# Fitting a nanobody to the helices of an Hpt domain

How does a binder cover a surface that is part oily and part charged? It must bury the nonpolar side chains while leaving the charged ones with a partner or access to water. That is the problem posed by the helices of an Hpt domain-containing protein from Celeribacter sp. All structures and outcomes here are computed, and none comes from a binding experiment.

Target sequence: MINISSLKTLENEIGYEDFMEVATLFLSEMDEALEKLPQIKDAPAMGDTLHFLKGASLNLGLTEFSELCISGEHHAKLGQIDAIDSAKIAEVYTASRHCLTDYLSGIGNTD

Starting nanobody: QVQLQESGGGLVQAGGSLRLSCAASGNTDDLLLMGWYRQAPGKEREFVAAILWNGRGFYADSVKGRFTISRDNAKNTVYLQMNSLKPEDTAVYYCASIMLGYWGQGTQVTVSS

Predicted complex (target, then binder):
Amino acid sequence: MINISSLKTLENEIGYEDFMEVATLFLSEMDEALEKLPQIKDAPAMGDTLHFLKGASLNLGLTEFSELCISGEHHAKLGQIDAIDSAKIAEVYTASRHCLTDYLSGIGNTD
Amino acid sequence: QVQLQESGGGLVQAGGSLRLSCAASGNTDDLLLMGWYRQAPGKEREFVAAILWNGRGFYADSVKGRFTISRDNAKNTVYLQMNSLKPEDTAVYYCASIMLGYWGQGTQVTVSS
């Protein structure tokens, strides 16, 4: 679901406060992209959105979600909007987001 | 894979300026969080600055107000503008994809008094 080791490495390098700002920013931007995803009908726009989601998810260690974004981006590059399961993407994002926010809540209490 | 190549280092007098560049090539699509680190002789590598895809920058306290990180996503290039340089800024500067583990080979910056 998520790669905790990668997240700890980033926190150690840039410090807790900057790490939380980065993580919060990534989450905010991904939330906005997920809200818009069902409404995108333009294949290049869909591709750009999934490309961002792929990159953000890889940087946060959201391995399962990133695989869906990779597949969706591939379909968008081929103009195959109807092959992209936006509902599944949102479902996996929600689960991945929950795992990440649980982790973030825990480091404030145990670190 | 991604390759990172630094340039722009050199010798400069204290108070001077340098601009470092980090050109990325290969599969660069996932380089959302890029950064600069430095390592002086006999010291551990330290964080200098980071930049997100949207231009939001983060800085070590030792360089705040003097260094500015920026990026040109169309050119896959990250820049470090270093102003008001001090002898303690002397180090090898490394460009990195912080979360993905890609590193450049480094560029030497030497600040003389």
């Amino acid at each position: 679901m998520i790669n905790i080791s990668s997240l700890k490495t980033l926190e150690n390098e840039i410090g807790y406060e900057d790490f939380m700002e980065v993580a919060t920013l990534f989450l905010s931007e991904m939330d906005e992209a997920l809200e818009k995803l069902p409404q995108i009908k333009d294949a290049p726009a869909m591709g750009d959105t999934l490309h961002f989601l792929k990159g953000a998810s890889l940087n946060l260690g959201l391995t399962e979600f990133s695989e869906l974004c990779i597949s969706g981006e591939h379909h968008a590059k081929l103009g195959q909007i109807d092959a992209i399961d936006s509902a599944k993407i949102a479902e996996v994002y929600t689960a991945s987001r929950h795992c990440l926010t649980d982790y973030l809540s825990g480091i404030g209490n145990t670190d | 894979q991604v390759q990172l190549q630094e340039s722009g280092g050199g010798l400069v007098q204290a108070g001077g300026s340098l601009r470092l560049s980090c050109a990325a090539s290969g599969n660069t699509d996932d380089l959302l969080l890029m950064g600069w680190y430095r390592q002086a002789p006999g010291k551990e590598r330290e964080f200098v600055a980071a930049i997100l895809w949207n231009g939001r920058g983060f800085y070590a306290d030792s360089v705040k107000g003097r260094f500015t990180i920026s990026r040109d996503n169309a050119k896959n290039t990250v820049y470090l503008q270093m102003n008001s340089l001090k002898p303690e800024d002397t180090a090898v500067y490394y460009c990195a994809s912080i979360m993905l583990g890609y590193w450049g080979q480094g560029t030497q910056v030497t600040v003389s008094s």

Numbering runs sequentially along each chain, with no antibody scheme. Mutations are always in the nanobody, and each mutant is made from the running best and compared with it.

## 1. What does alanine in place of Leu100 do?

Predicted binding is about the same. In CDR3, Leu100 only grazes target Leu58 and Asn59, and alanine makes no lasting contact, so there seems little to lose. The starting design remains the running best.

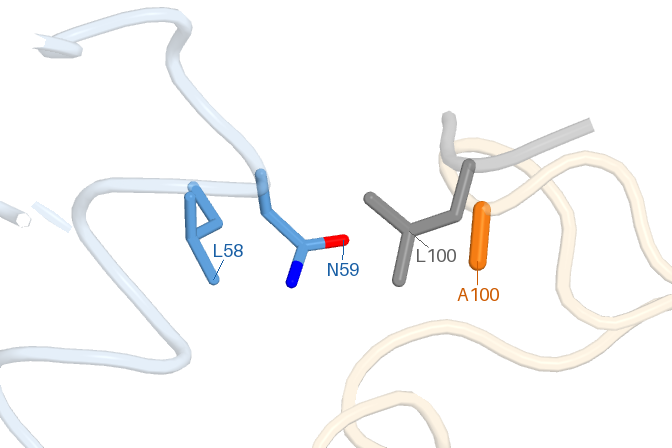
Alanine in place of Leu100 near target Leu58 and Asn59, with the old side chain gray, the new one orange and target residues blue. Throughout, dashed lines are the polar contacts of just the one model drawn; only those that persist from model to model count as bonds in the text.

## 2. What about threonine in place of Leu32, with asparagine in place of Arg56?

The pair is computed to be unfavorable, and the model cannot place the mutant reliably. Leu32, in CDR1, rests on target Phe26, Gly55 and Ala56, while Arg56, in CDR2, forms a salt bridge with target Glu21. Giving up either nonpolar cover or a charge pair could explain the result.

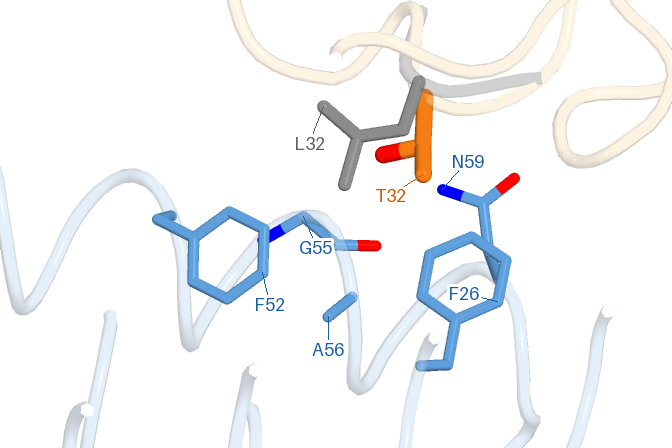
Threonine in place of Leu32, overlaid on the earlier pose, near target Phe26, Gly55 and Ala56.

## 3. How does glycine in place of Leu52 fare?

Predicted binding is weaker, with no dependable pose. Leu52, in CDR2, lies against target Phe26. Glycine has no side chain to cover that ring, and it may also loosen the loop.

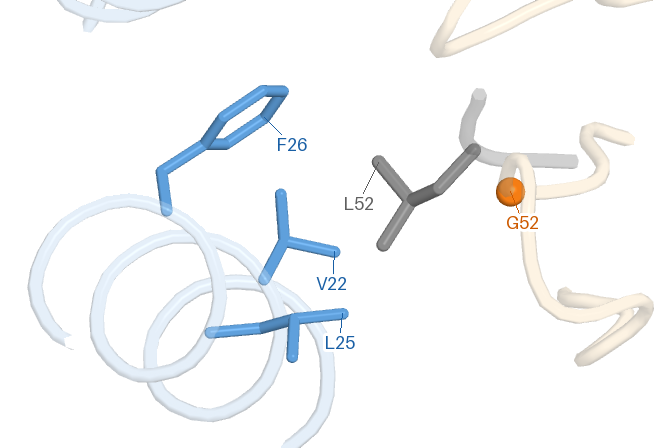
Glycine in place of Leu52, near target Val22, Leu25 and Phe26.

## 4. What follows from threonine in place of Leu31?

The modelled interface improves greatly, and this mutant becomes the running best. Neither side chain at this CDR1 position holds a steady contact with the target. Elsewhere, Asp29 gains a salt bridge to target Lys54, Met99 reaches target Leu7, and Leu100 settles on target Leu58. The effect is presumably indirect, perhaps through the shape of the loop.

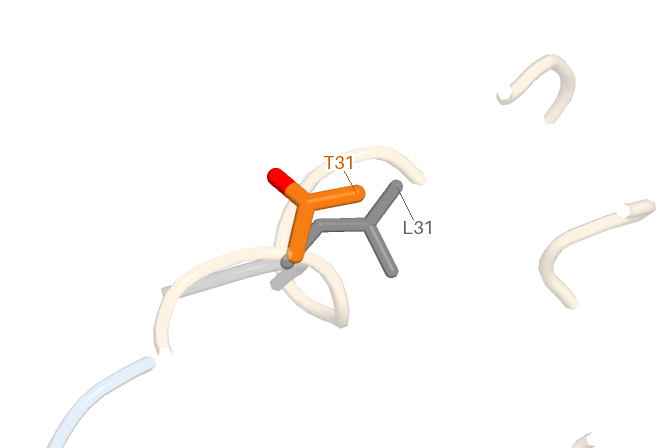
Threonine in place of Leu31, with no target residue close enough to draw.

## 5. What comes of tyrosine in place of Leu32, with valine in place of Leu100?

Predicted binding is much weaker. Tyr32 keeps target Phe26 and Gly55 but trades Ala56 for Phe52. The shorter Val100 merely brushes target Leu58 and Asn59, although Met99 picks up target Leu60. The ring may fit poorly, but the two mutations cannot be judged separately.

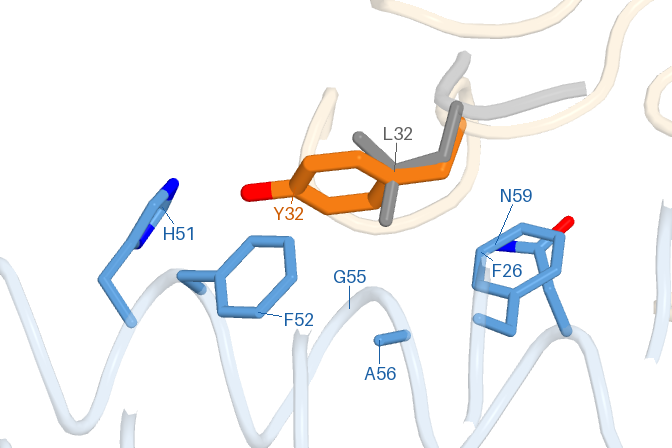
Tyrosine in place of Leu32, near target Phe26, Phe52, Gly55 and Ala56.

## 6. What happens with serine in place of both Leu32 and Met99?

This is computed to be highly unfavorable, and no trustworthy pose emerges. Leu32 covers the patch around target Phe26, while Met99, in CDR3, touches target Ser6, Leu7, Leu10 and Asn59. Small polar serines probably leave both patches poorly covered.

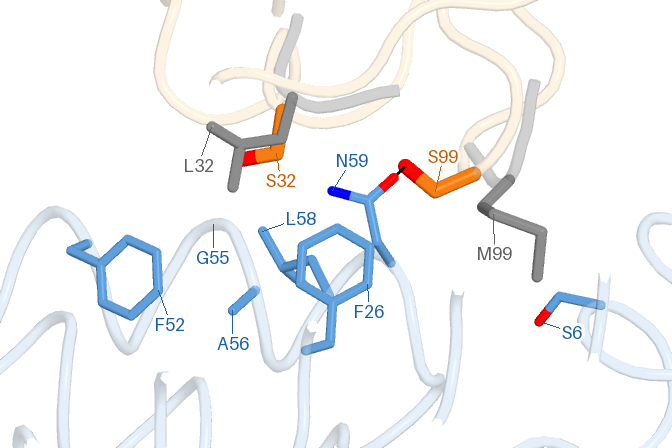
Serines in place of Leu32 and Met99, near target Ser6, Phe26, Gly55, Ala56 and Asn59.

## 7. What does glutamate in place of Leu33 bring?

The modelled interface deteriorates. Leu33, in CDR1, packs against target Leu10, whereas glutamate hardly reaches Leu10 or Asn59. The salt bridge to target Lys54 passes from Asp29 to Asp30, and new contacts form with target Thr9 and Asn59. However, Tyr37 loses its hydrogen bond to target Glu13, and Leu52 leaves target Phe26. A charge likely suits this oily neighborhood badly.

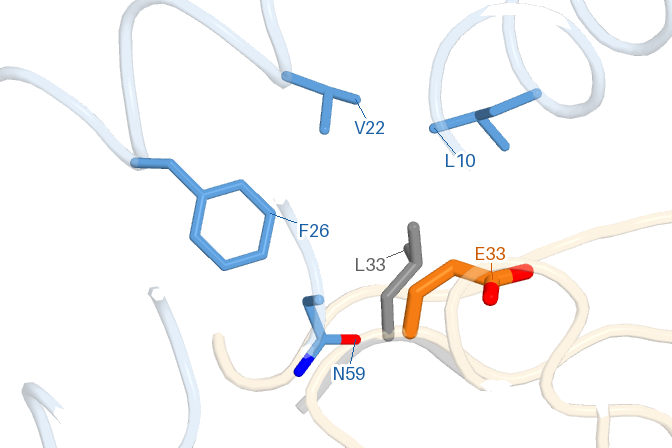
Glutamate in place of Leu33, near target Leu10, Val22, Phe26 and Asn59.

## 8. And glutamine in place of Asp29, with proline in place of Leu33?

Predicted binding is far weaker, and the pose is uncertain. Asp29, in CDR1, touches target His51 and pairs with Lys54, and Leu33 meets target Leu10. Glutamine removes the charge, while proline restricts the backbone and may distort the loop. This mutant cannot tell us which matters more.

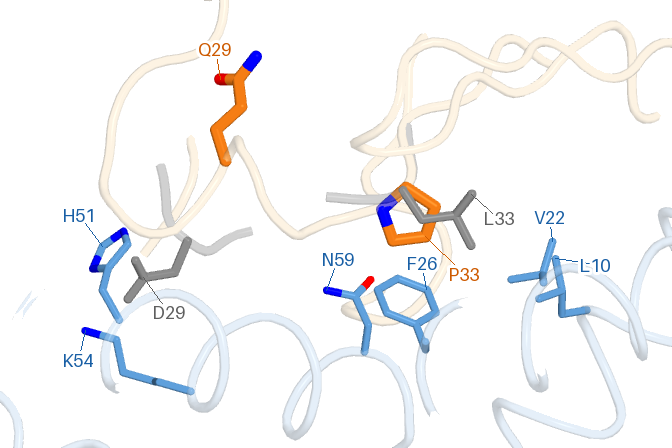
Glutamine in place of Asp29 and proline in place of Leu33, overlaid on the earlier pose, near target Leu10, His51 and Lys54.

## 9. How do phenylalanine in place of Leu32 and valine in place of Ile98 fare?

Together they are computed to be unfavorable. Phe32 keeps the leucine's partners and adds target Phe52, while position 98, in CDR3, only skims target Leu10 and Glu13 with either side chain. Meanwhile, Trp53 loses target Leu25, and Leu100 loses target Leu58. The ring may be nudging the nanobody aside, though the valine could contribute.

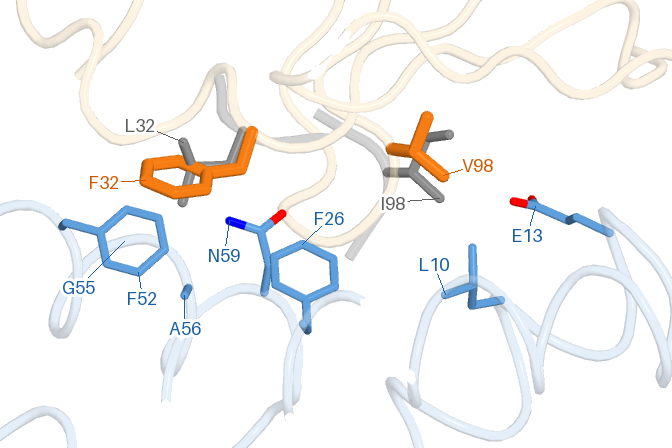
Phenylalanine in place of Leu32 and valine in place of Ile98, near target Leu10, Glu13, Phe26 and Phe52.

## 10. What about glutamine in place of Asp29, with glycine in place of Met99?

The modelled interface deteriorates. Gln29 stays on target His51 but gives up Lys54 and the salt bridge. Gly99 holds none of the methionine's contacts with target Ser6, Leu7, Leu10 and Asn59. Either loss could be costly.

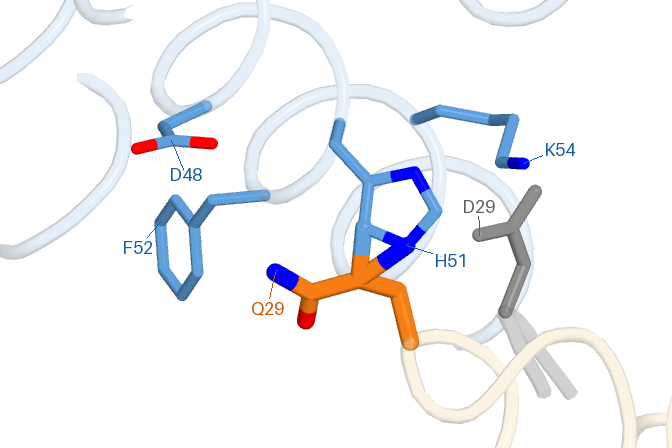
Glutamine in place of Asp29, near target His51 and Lys54.

## 11. And glutamine in place of Asp29, with leucine in place of Met99?

Predicted binding is stronger, making this the running best. Gln29 again loses the salt bridge, but Leu99 keeps all the methionine's partners and adds a backbone hydrogen bond to target Ser6. Leu100 gains target Asn59, while Leu33 slips off target Leu10. Only position 99 differs from the previous mutant, so leucine clearly outperforms glycine in the model. Whether glutamine itself helps remains open.

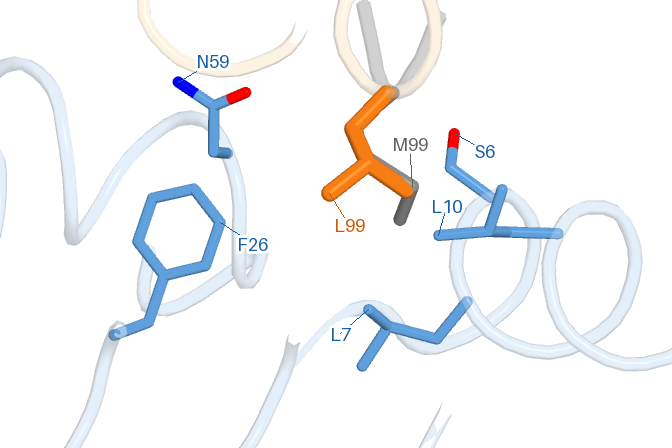
Leucine in place of Met99, near target Ser6, Leu7, Leu10 and Asn59.

## 12. What does tryptophan in place of Leu100 do?

It is computed to be very unfavorable, with no reliable placement. Leu100 now sits against target Leu58 and Asn59, where the broad double ring may simply not fit.

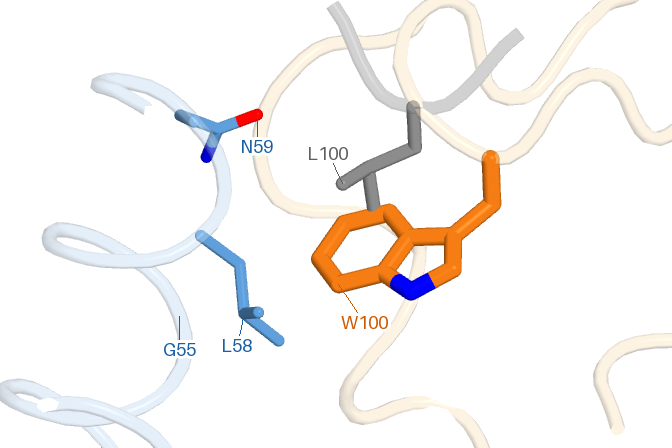
Tryptophan in place of Leu100, near target Gly55, Leu58 and Asn59.

## 13. What about tyrosine in place of Leu100?

The modelled interface deteriorates sharply, again without a settled pose. Alanine was tolerated earlier, yet two aromatics are not, which suggests limited room beside target Leu58 and Asn59.

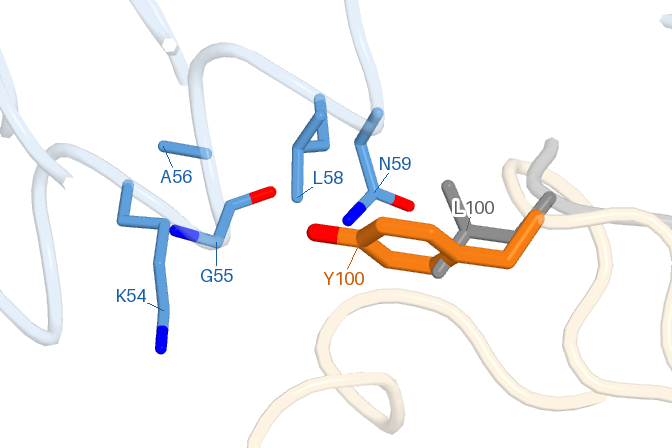
Tyrosine in place of Leu100, overlaid on the earlier pose, near target Gly55, Leu58 and Asn59.

## 14. What follows from phenylalanine in place of Leu52?

The mutation is computed to be favorable and joins the running best. The ring keeps target Leu25 and Phe26 and exchanges Val22 for Glu29. Leu33 now covers target Val22 and Phe26, and Arg56 reaches target Leu25, although Trp53 leaves target Leu25 and Phe26, and Phe47 leaves target Glu13. Taken with the glycine result, this suggests that position 52 rewards nonpolar bulk.

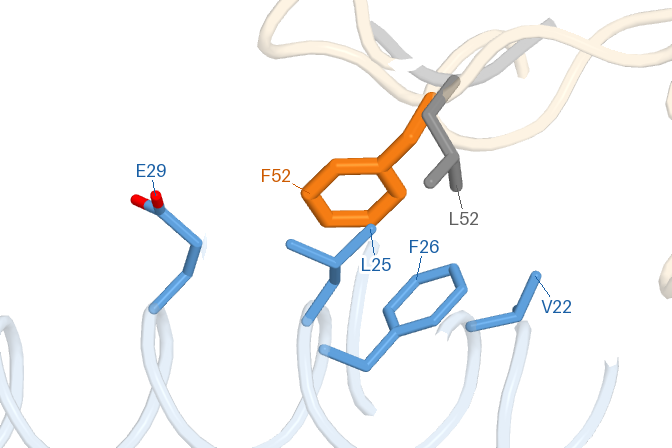
Phenylalanine in place of Leu52, near target Val22, Leu25, Phe26 and Glu29.

## 15. How does glycine in place of Leu99 fare?

Predicted binding is much weaker. Leu99 hydrogen-bonds through its backbone to target Ser6 and packs against Ser6, Leu7, Leu10, Phe26 and Asn59. Glycine manages only a glancing touch on target Glu13. As a lone mutation, it is good evidence that this side chain anchors the modelled interface.

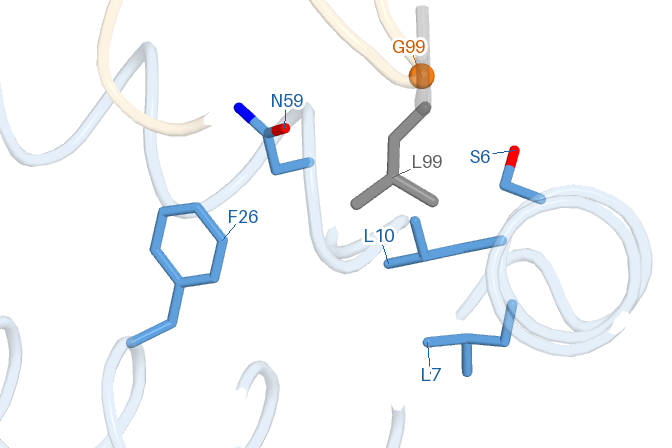
Glycine in place of Leu99, near target Ser6, Leu7, Leu10, Phe26 and Asn59.

## 16. What comes of phenylalanine in place of Leu33, with glycine in place of Asn54?

The modelled interface improves, and both mutations are kept. Phe33 retains target Val22 and Phe26 and also spans to Leu10. In CDR2, Asn54 scarcely meets target Leu25 and glycine makes no steady contact, while Trp53 gains target Glu29. Fuller nonpolar packing is a plausible cause, but neither mutation is tested alone.

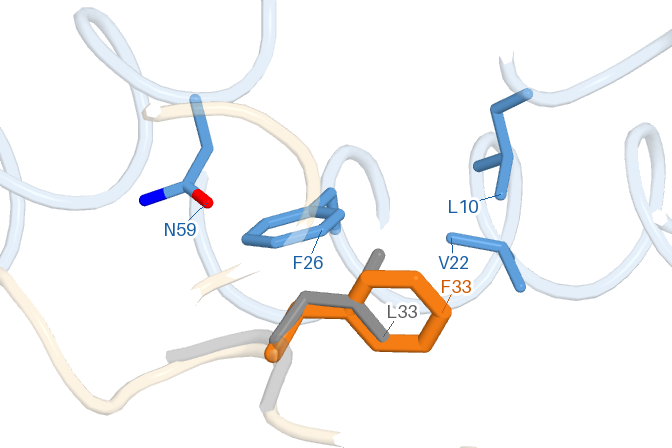
Phenylalanine in place of Leu33, near target Leu10, Val22 and Phe26.

## What does this target want?

The last mutant is the best overall, carrying Gln29, Thr31, Phe33, Phe52, Gly54 and Leu99. Its interface is modelled with confidence, and its predicted binding is far stronger than at the start.

Final nanobody: QVQLQESGGGLVQAGGSLRLSCAASGNTQDTLFMGWYRQAPGKEREFVAAIFWGGRGFYADSVKGRFTISRDNAKNTVYLQMNSLKPEDTAVYYCASILLGYWGQGTQVTVSS

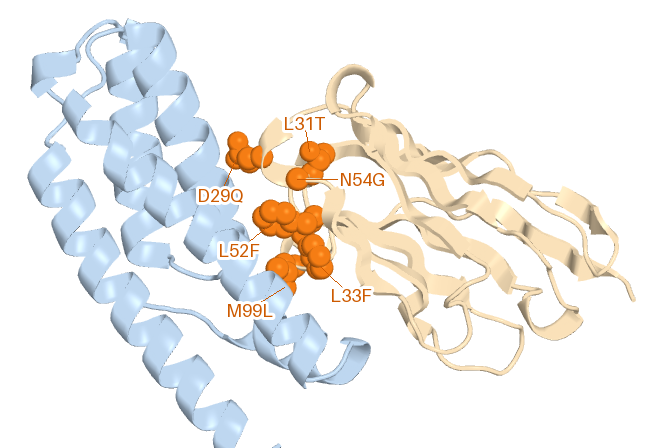
The final complex, with the target pale blue, the nanobody pale orange and the side chains that differ from the start as orange spheres.

The predictions favor a nonpolar core around target Phe26, built from leucines at nanobody positions 32 and 99 and phenylalanines at 33 and 52. Leucine is never bettered at 32, though every alternative comes with a second mutation. Leu100 fits beside target Leu58 and Asn59, and threonine is preferred to leucine at 31, away from the contact surface.

Around that core, the final model pairs polar groups. Arg56 bridges to target Glu21, framework Tyr37 hydrogen-bonds to target Glu13, Thr28 bonds to target His51, and Gln29 now bonds to both target His51 and Lys54. Phe47, Trp53 and Phe58 add aromatic packing.

The predictions argue against glycine at 52 or 99, a negative charge at 33 and large rings at 100. Less firmly, they also disfavor rings or small polar side chains at 32 and proline at 33.